# Side-chain swaps in a minibinder against a DNA starvation/stationary phase protection protein

The target was a DNA starvation/stationary phase protection protein from Bryobacterales.

Target sequence: METLNIVLKRELALLLRTWNYHWNVEGPLFPSLHKLFEAQYDELQELVDEVAERIRSLGGVAPMQVSLDLTTAESTSHMLDALADAHESLSAQMRTEWVPALSEAGDIGTADLLTRALQLHDKAAWMLRSTAK

Starting binder: SMREEYNRLMKLTVEILNEIDDFKLGMVALNTMKKIAKEFEESGGKMELDEEEIRKQVREEVEKEEKKLAEQ

Predicted starting complex, target first:
């Protein structure tokens, strides 16, 4: 339960950052990045909904907790790297810490959800890093 | 500029979400803000964005969902 609340908070933060960048990206990559960020936002919203639903199915309460700093203007290069870093960080923690611990505890349903989530994050990070080259 | 207006909408969104504890109500607020931002984009930036009217619209959608949940 504590793991899922941490996941929900971090996924919400990433969702809002992706949405912010969708509106704020500028420059020659705008047409492609405007679409990419919107698609990644939509995928993250589905994931956020699934995490919250899992929390509720386990008898928990899904908190709305938002942490996002919007005071700094960022270049397109920084946007791509910031999003990729966040996706990679989530994927790494899911892979090395959360999925193994949940599997060991017998919560295969949550482990499966986070295994699908880490694959989403790996793909998103790959697309972001490839665009930044 | 449109960028300045989007930044205002994003700032307002974070403020509203931090005032809501319940996830479902928070997502109603977020979806309402997303709809407003999309309408603003589709208007080519000509739609007037009044923070007080936006907060009222979001509050109305949240209260509607709140009543629906209370009936369950």
């Amino acid at each position: 339960m504590e793991t899922l609340n941490i996941v929900l908070k971090r996924e919400l933060a990433l969702l809002l950052r992706t949405w912010n960048y969708h509106w704020n990206v500028e420059g020659p990559l705008f047409p492609s990045l405007h679409k990419l960020f919107e698609a990644q936002y939509d995928e993250l919203q589905e994931l956020v909904d699934e995490v919250a639903e899992r929390i509720r199915s386990l008898g928990g309460v899904a908190p709305m907790q938002v942490s996002l700093d919007l005071t700094t203007a960022e270049s397109t290069s920084h946007m791509l790297d910031a999003l990729a870093d966040a996706h990679e960080s989530l994927s790494a923690q899911m892979r090395t810490e959360w999925v193994p611990a949940l599997s060991e505890a017998g919560d295969i349903g949550t482990a499966d959800l986070l295994t699908r989530a880490l694959q989403l994050h790996d793909k998103a990070a790959w697309m972001l890093r490839s665009t930044a080259k | 500029s449109m960028r300045e207006e989007y930044n205002r909408l994003m700032k307002l969104t974070v403020e509203i979400l931090n005032e809501i504890d319940d996830f479902k109500l928070g997502m109603v607020a977020l979806n309402t803000m997303k709809k407003i931002a999309k309408e603003f984009e589709e208007s080519g930036g000509k739609m007037e964005l009044d923070e007080e009217e936006i907060r009222k619209q979001v509050r109305e959608e949240v209260e509607k969902e709140e009543k629906k949940l209370a009936e369950q």

All structures and binding effects here are model predictions, and experiments might show something different.

## Trial 1

Leu30Ile, Lys34Tyr, Ala37Trp and Glu41Phe altered the binder's second helix. On the target, Leu30 had touched Leu16 and Trp19, Lys34 had formed a salt bridge with Asp42, and Ala37 and Glu41 had rested against Trp23, the latter also hydrogen-bonding to His34.

The variant was predicted to bind worse. The new rings lay against the target's Trp19 and Trp23, but probably did not repay the loss of the salt bridge, the His34 bond and the Leu16 contact.

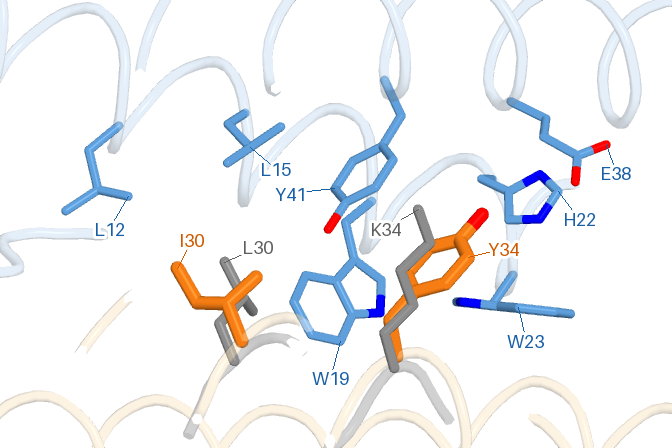
Lys34Tyr and Leu30Ile near the target's Trp19 and Tyr41, with old side chains gray, new ones orange and target residues blue. Here and below, any dashes link polar atoms that lie close in one sampled model; the text counts only contacts that most of the models share.

## Trial 2

Lys11Arg, Leu17Lys, Lys34Glu and Ala37Leu came together. Lys11 had grazed the target's Leu70, Leu17 had covered Leu16 and Val66, Lys34 had paired with Asp42, and Ala37 had met Trp23.

The predicted effect was negative. Lys17 traded hydrophobic packing for a hydrogen bond to the target's Met64 backbone. Glu34 hydrogen-bonded to Trp19 and Trp23 but lost the salt bridge and approached the like-charged Glu38. Either change could have been costly.

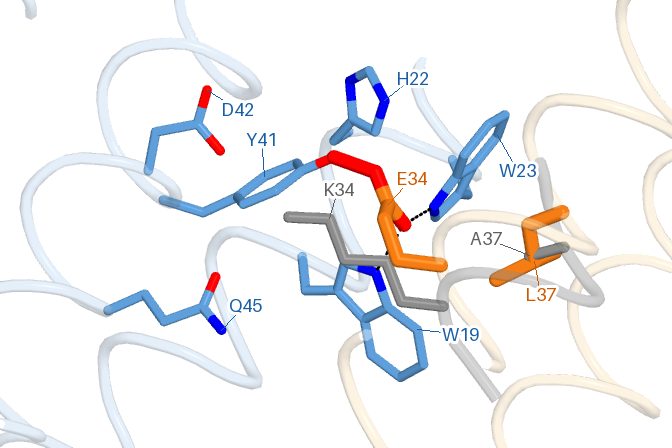
Lys34Glu and Ala37Leu beside the target's Trp19, Trp23 and Asp42.

## Trial 3

The swaps were Tyr6Asn, Asn7Leu, Leu17Asn and Leu30Ile. Tyr6 had leaned on the target's Trp23, Asn7 had hydrogen-bonded to Asn24, and both leucines had touched Leu16.

This binder was predicted to bind far worse. Leu7 turned to the target's Leu70, giving up the Asn24 bond, while Asn17 left Leu16 and Val66. Small polar side chains at 6 and 17 probably covered the hydrophobic surface poorly, though no swap was isolated.

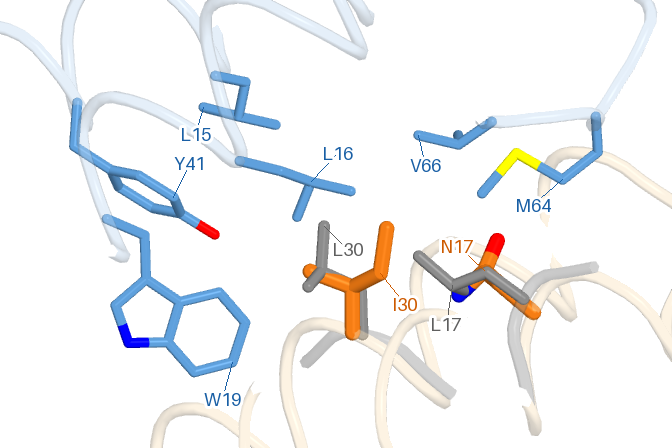
Leu30Ile and Leu17Asn around the target's Leu16, Met64 and Val66.

## Trial 4

Asp21Gly removed a side chain from the loop between the binder's first two helices, where Asp21 had made a backbone-to-backbone hydrogen bond with the target's Met64.

The swap was predicted to stabilize the complex, and the variant became the parent sequence. The backbone bond survived, and the binder's Phe23 gained contact with the target's Asp49, although Arg3 lost some contacts. Glycine can adopt backbone angles that strain other residues, so it may have let the loop settle more comfortably.

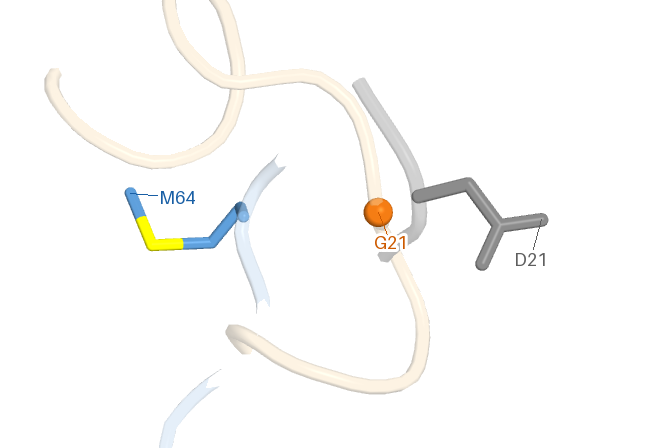
Asp21Gly next to the target's Met64.

## Trial 5

Asn18Asp changed a first-helix residue that had rested on the target's Val66 and hydrogen-bonded to its backbone.

The complex was predicted to be destabilized. Asp18 made no such bond and only brushed Val66. The likely explanation is that asparagine's amide can donate a hydrogen bond to a backbone carbonyl, whereas a charged carboxylate cannot.

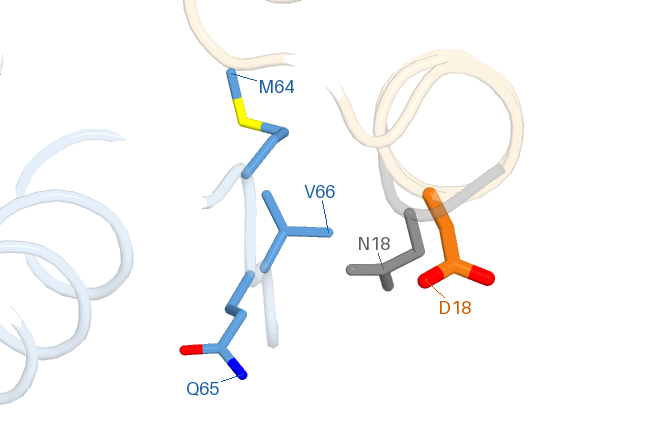
Asn18Asp beside the target's Met64, Gln65 and Val66.

## Trial 6

This trial combined Tyr6Phe, Asn7Leu, Asp22Glu and Phe23Leu. Tyr6 and Asn7 had engaged the target's Trp23 and Asn24, and Asp22 had skimmed Ala62 and Met64. Phe23, in the second helix, had occupied a pocket lined by Leu8, Val48, Ala52, Ala62 and Met64.

The variant was predicted to bind worse. Phe6 and Glu22 behaved like their predecessors, but Leu7 again forfeited the Asn24 bond. Leu23 stayed in the pocket, perhaps filling it less well than a ring.

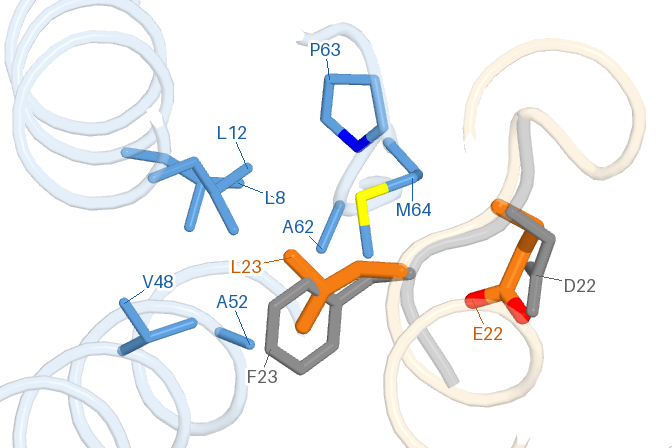
Phe23Leu and Asp22Glu near the target's Leu8, Val48, Ala62 and Met64.

## Trial 7

Asn7Asp, Met10Phe, Asn18Asp and Glu41Lys were made together. The asparagines had hydrogen-bonded to the target's Asn24 and Val66, Met10 had touched Trp19, Asn20 and Leu68, and Glu41 had bonded to His34.

The predicted effect was negative. Phe10 reached more of the target and Lys41 kept the His34 bond, but neither aspartate preserved its predecessor's bond. Asn18Asp had been unfavorable alone and might account for the result.

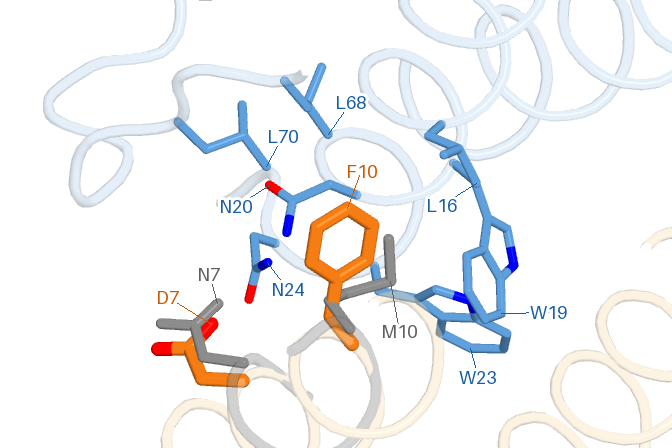
Met10Phe and Asn7Asp facing the target's Trp19, Asn20 and Asn24.

## Trial 8

Next came Tyr6Gln, Phe23Gln, Gly26Val and Lys34Pro. Tyr6 had lain against the target's Trp23, Phe23 had filled its pocket, Gly26 had hardly reached Met64, and Lys34 had paired with Asp42.

The set was predicted to destabilize the complex greatly. Gln23 lost the target's Leu8, Val48 and Ala52, along with a backbone bond to Ala62. Pro34 removed the salt bridge and may have distorted its helix, since proline lacks a backbone amide hydrogen.

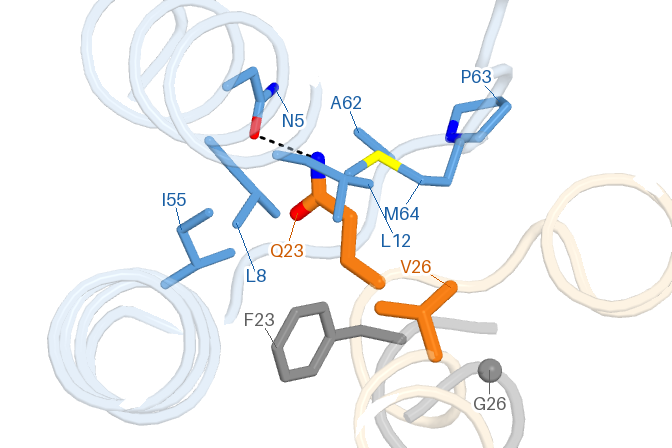
Phe23Gln and Gly26Val near the target's Leu8, Ile55, Ala62 and Met64.

## Trial 9

Lys38Ala trimmed a second-helix side chain that had formed a salt bridge with the target's Glu38.

Predicted binding was essentially unchanged, and the parent sequence was retained. Ala38 merely grazed the target's Trp23. The bridge apparently contributed little, as is common when water competes for both charges.

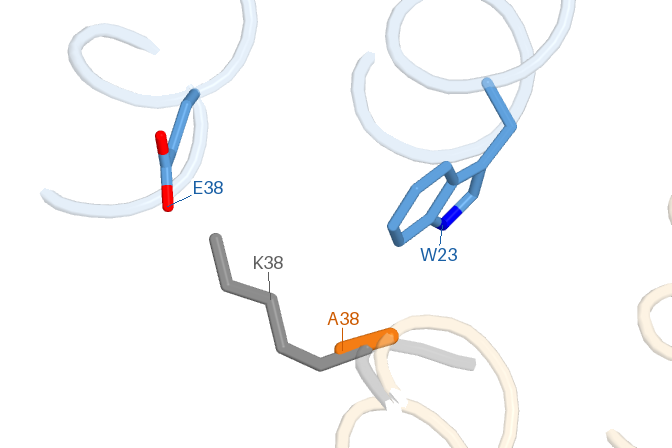
Lys38Ala near the target's Trp23 and Glu38.

## Trial 10

Arg3Ser shortened a residue near the binder's N-terminus that had paired with the target's Glu26 and hydrogen-bonded to the Asn24 backbone.

The predicted effect was neutral, and the swap was not kept. Ser3 still bonded to Asn24, while the binder's Asn7 and Lys34 gained bonds to the target's Asn20 and Gln45. These may have offset the missing salt bridge.

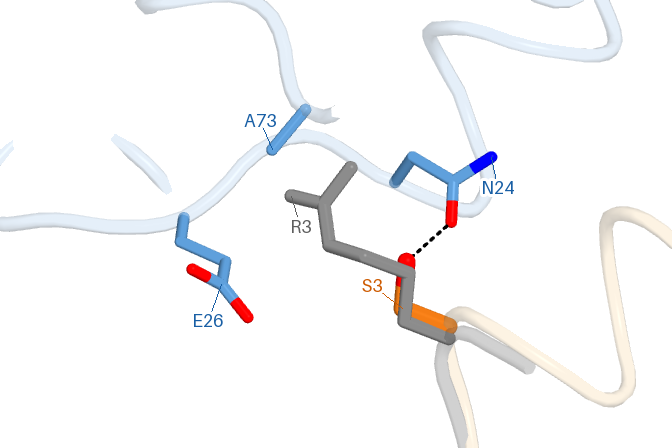
Arg3Ser beside the target's Asn24 and Glu26.

## Trial 11

Gly21Val put a branched side chain on the loop residue whose backbone had bonded to the target's Met64.

It was predicted to bind worse. That bond persisted, but the binder's Asn18 lost its bond to the target's Val66, and Phe23 left Asp49. With both aspartate and valine trailing glycine, this loop seemed to prefer backbone freedom.

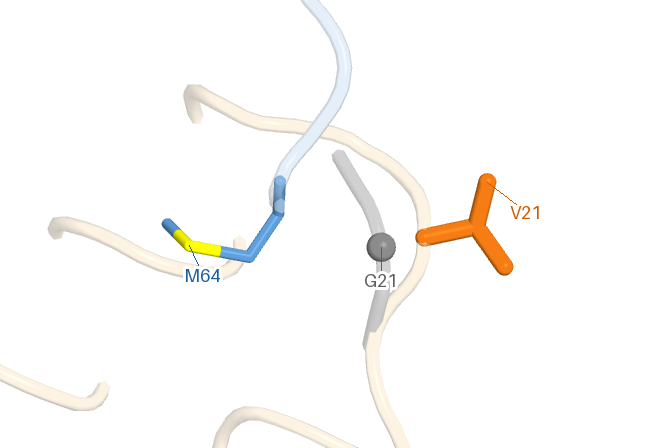
Gly21Val next to the target's Met64.

## Trial 12

Asn18Leu replaced the amide that had bonded to the target's Val66 backbone with a similarly sized hydrocarbon.

The swap was predicted to destabilize the complex. Leu18 touched Val66 without bonding to it, and the backbone bonds from the binder's Gly21 and Phe23 to the target's Met64 and Ala62 also disappeared. Asn18 may therefore have helped hold the neighboring loop in register.

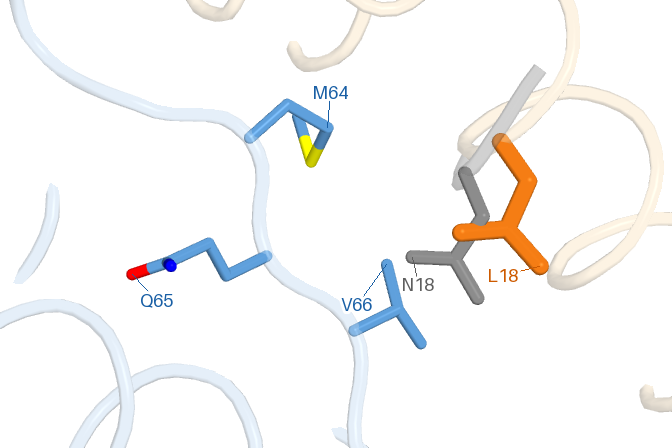
Asn18Leu beside the target's Met64, Gln65 and Val66.

## Trial 13

Arg3Tyr, Asn7Ala, Lys11Tyr and Leu17Val all fell in the first helix. Arg3 had engaged the target's Asn24 and Glu26, Asn7 had bonded to Asn24, Lys11 had grazed Leu70, and Leu17 had spanned Leu16, Met64 and Val66.

The predicted effect was negative. Tyr3 hydrogen-bonded to Glu26 and Tyr11 lay against Leu70, but Ala7 could not bond to Asn24 and Val17 fell short of Leu16. Those losses plausibly outweighed the gains.

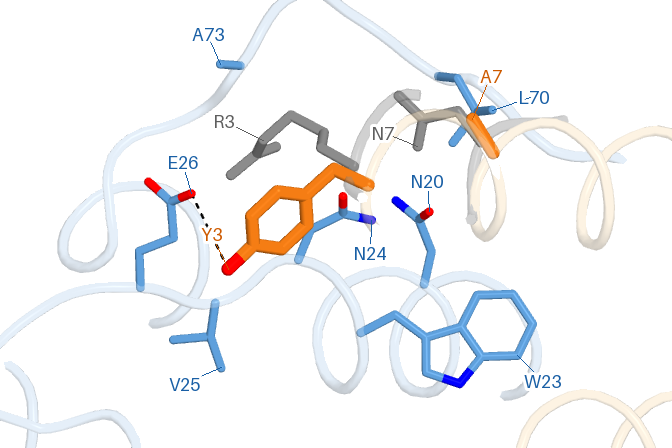
Arg3Tyr and Asn7Ala near the target's Asn24, Glu26 and Leu70.

## Trial 14

The swaps were Met10Ile, Asp22Phe, Leu30Phe and Arg59Lys. Met10 had touched the target's Trp19, Asn20 and Leu68, Asp22 had skimmed Ala62 and Met64, and Leu30 had met Leu16 and Trp19. Arg59, in the third helix, had made no lasting contact.

This variant was predicted to bind better and became the parent sequence. Ile10 exchanged the target's Leu68 for Leu70, Phe22 found Val61, and Phe30 extended to Leu15 and Gln45. Lys34 now bonded to Gln45 in place of Asp42. Broader hydrophobic coverage probably helped, though no single swap could be credited.

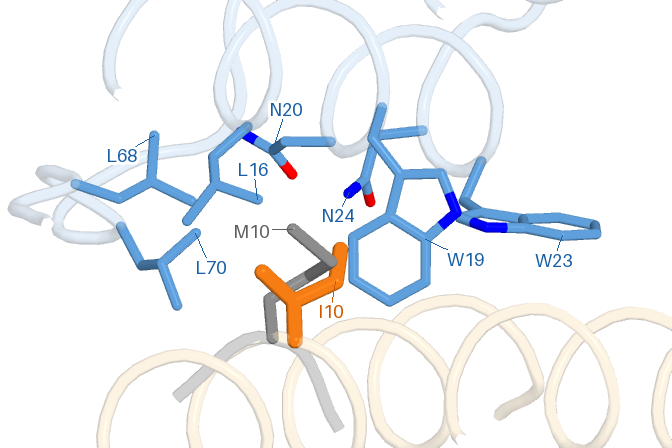
Met10Ile among the target's Trp19, Asn20, Leu68 and Leu70.

## Trial 15

Phe22Asp reversed one of those swaps, alongside Glu52Lys, Glu53Lys and Glu71Ala in the third helix. Only Phe22 had held a steady contact, with the target's Val61.

Predicted binding hardly moved, and the parent sequence stayed. Asp22 let go of Val61, and the other three remained off the interface. Unless they compensated indirectly, Phe22 had contributed little to the preceding gain.

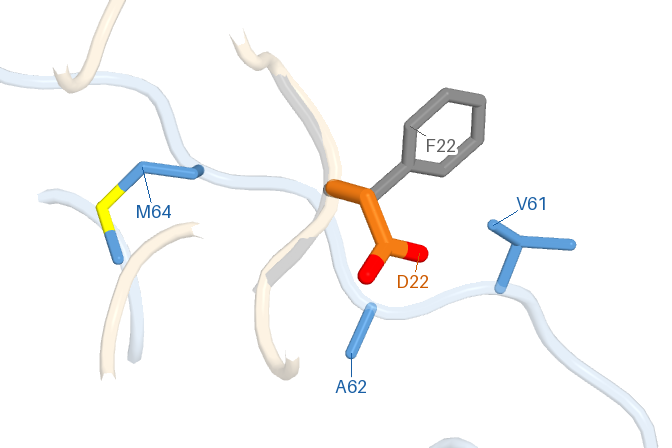
Phe22Asp near the target's Val61, Ala62 and Met64.

## Trial 16

Val14Ile slightly enlarged a first-helix residue that had sat against the target's Val66 and Leu68.

The predicted effect was neutral, so valine remained. Ile14 kept Val66 and exchanged Leu68 for Leu70, apparently trading one hydrophobic contact for an equivalent one.

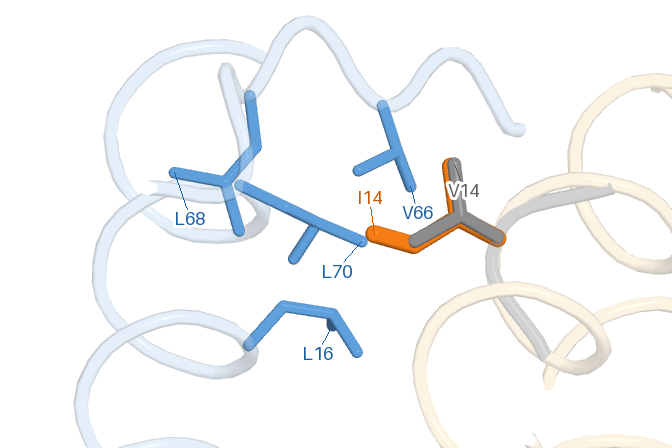
Val14Ile among the target's Val66, Leu68 and Leu70.

## Trial 17

Ile10Met, Met33Arg, Lys34Leu and Ala37Ser were combined. Ile10 and Lys34 had touched the target's Trp19, which Met33 had only brushed. Lys34 had also bonded to Gln45, and Ala37 had met Trp23.

The variant was predicted to bind far worse and was set aside. It could not be placed reliably on the target, so no contacts were available to explain the result. Earlier parent sequences had accommodated Met10, which cast more suspicion on the second-helix swaps.

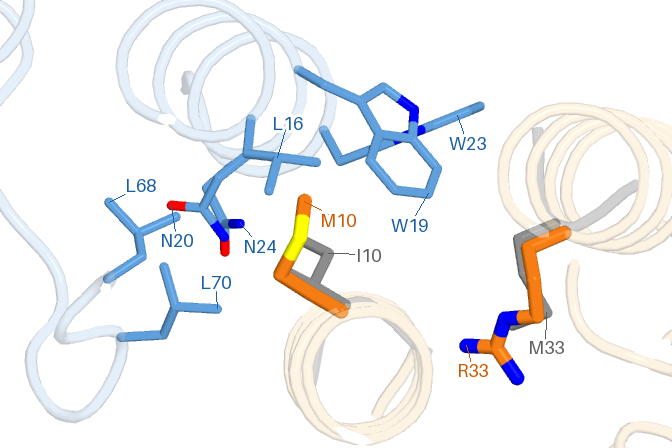
Ile10Met and Met33Arg, shown with the target's Trp19, Asn20 and Trp23.

## What this target wants from a binder

The best design came from trial 14 and carried Met10Ile, Asp21Gly, Asp22Phe, Leu30Phe and Arg59Lys. It was predicted to bind far better than the starting binder, with a confidently modelled interface.

Final binder: SMREEYNRLIKLTVEILNEIGFFKLGMVAFNTMKKIAKEFEESGGKMELDEEEIRKQVKEEVEKEEKKLAEQ

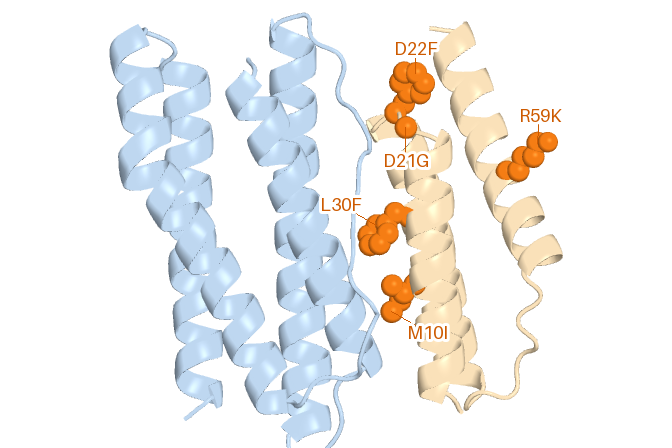
The final complex, with the target pale blue, the binder pale orange and side chains that differ from the start as orange spheres.

The predictions favored hydrophobic coverage: Phe23 in the pocket around the target's Leu8, Val48 and Met64, Phe30 over Leu15, Leu16 and Trp19, Ile10 and Leu17 along the first helix, and Tyr6 against Trp23. They also favored Asn7 toward the target's Asn24, and Lys34 toward Asp42 or Gln45. All these preferences rested on combined swaps.

Single swaps gave clearer evidence for glycine at binder position 21 and a hydrogen-bond-donating asparagine at 18, both facing the target's Met64–Val66 loop. Position 14 accepted valine or isoleucine, and the salt bridges from 3 and 38 each appeared dispensable.

The predictions argued against aspartate or leucine at 18 and aspartate or valine at 21. More tentatively, they disfavored polar residues at 17 or 23, and acid or proline at 34.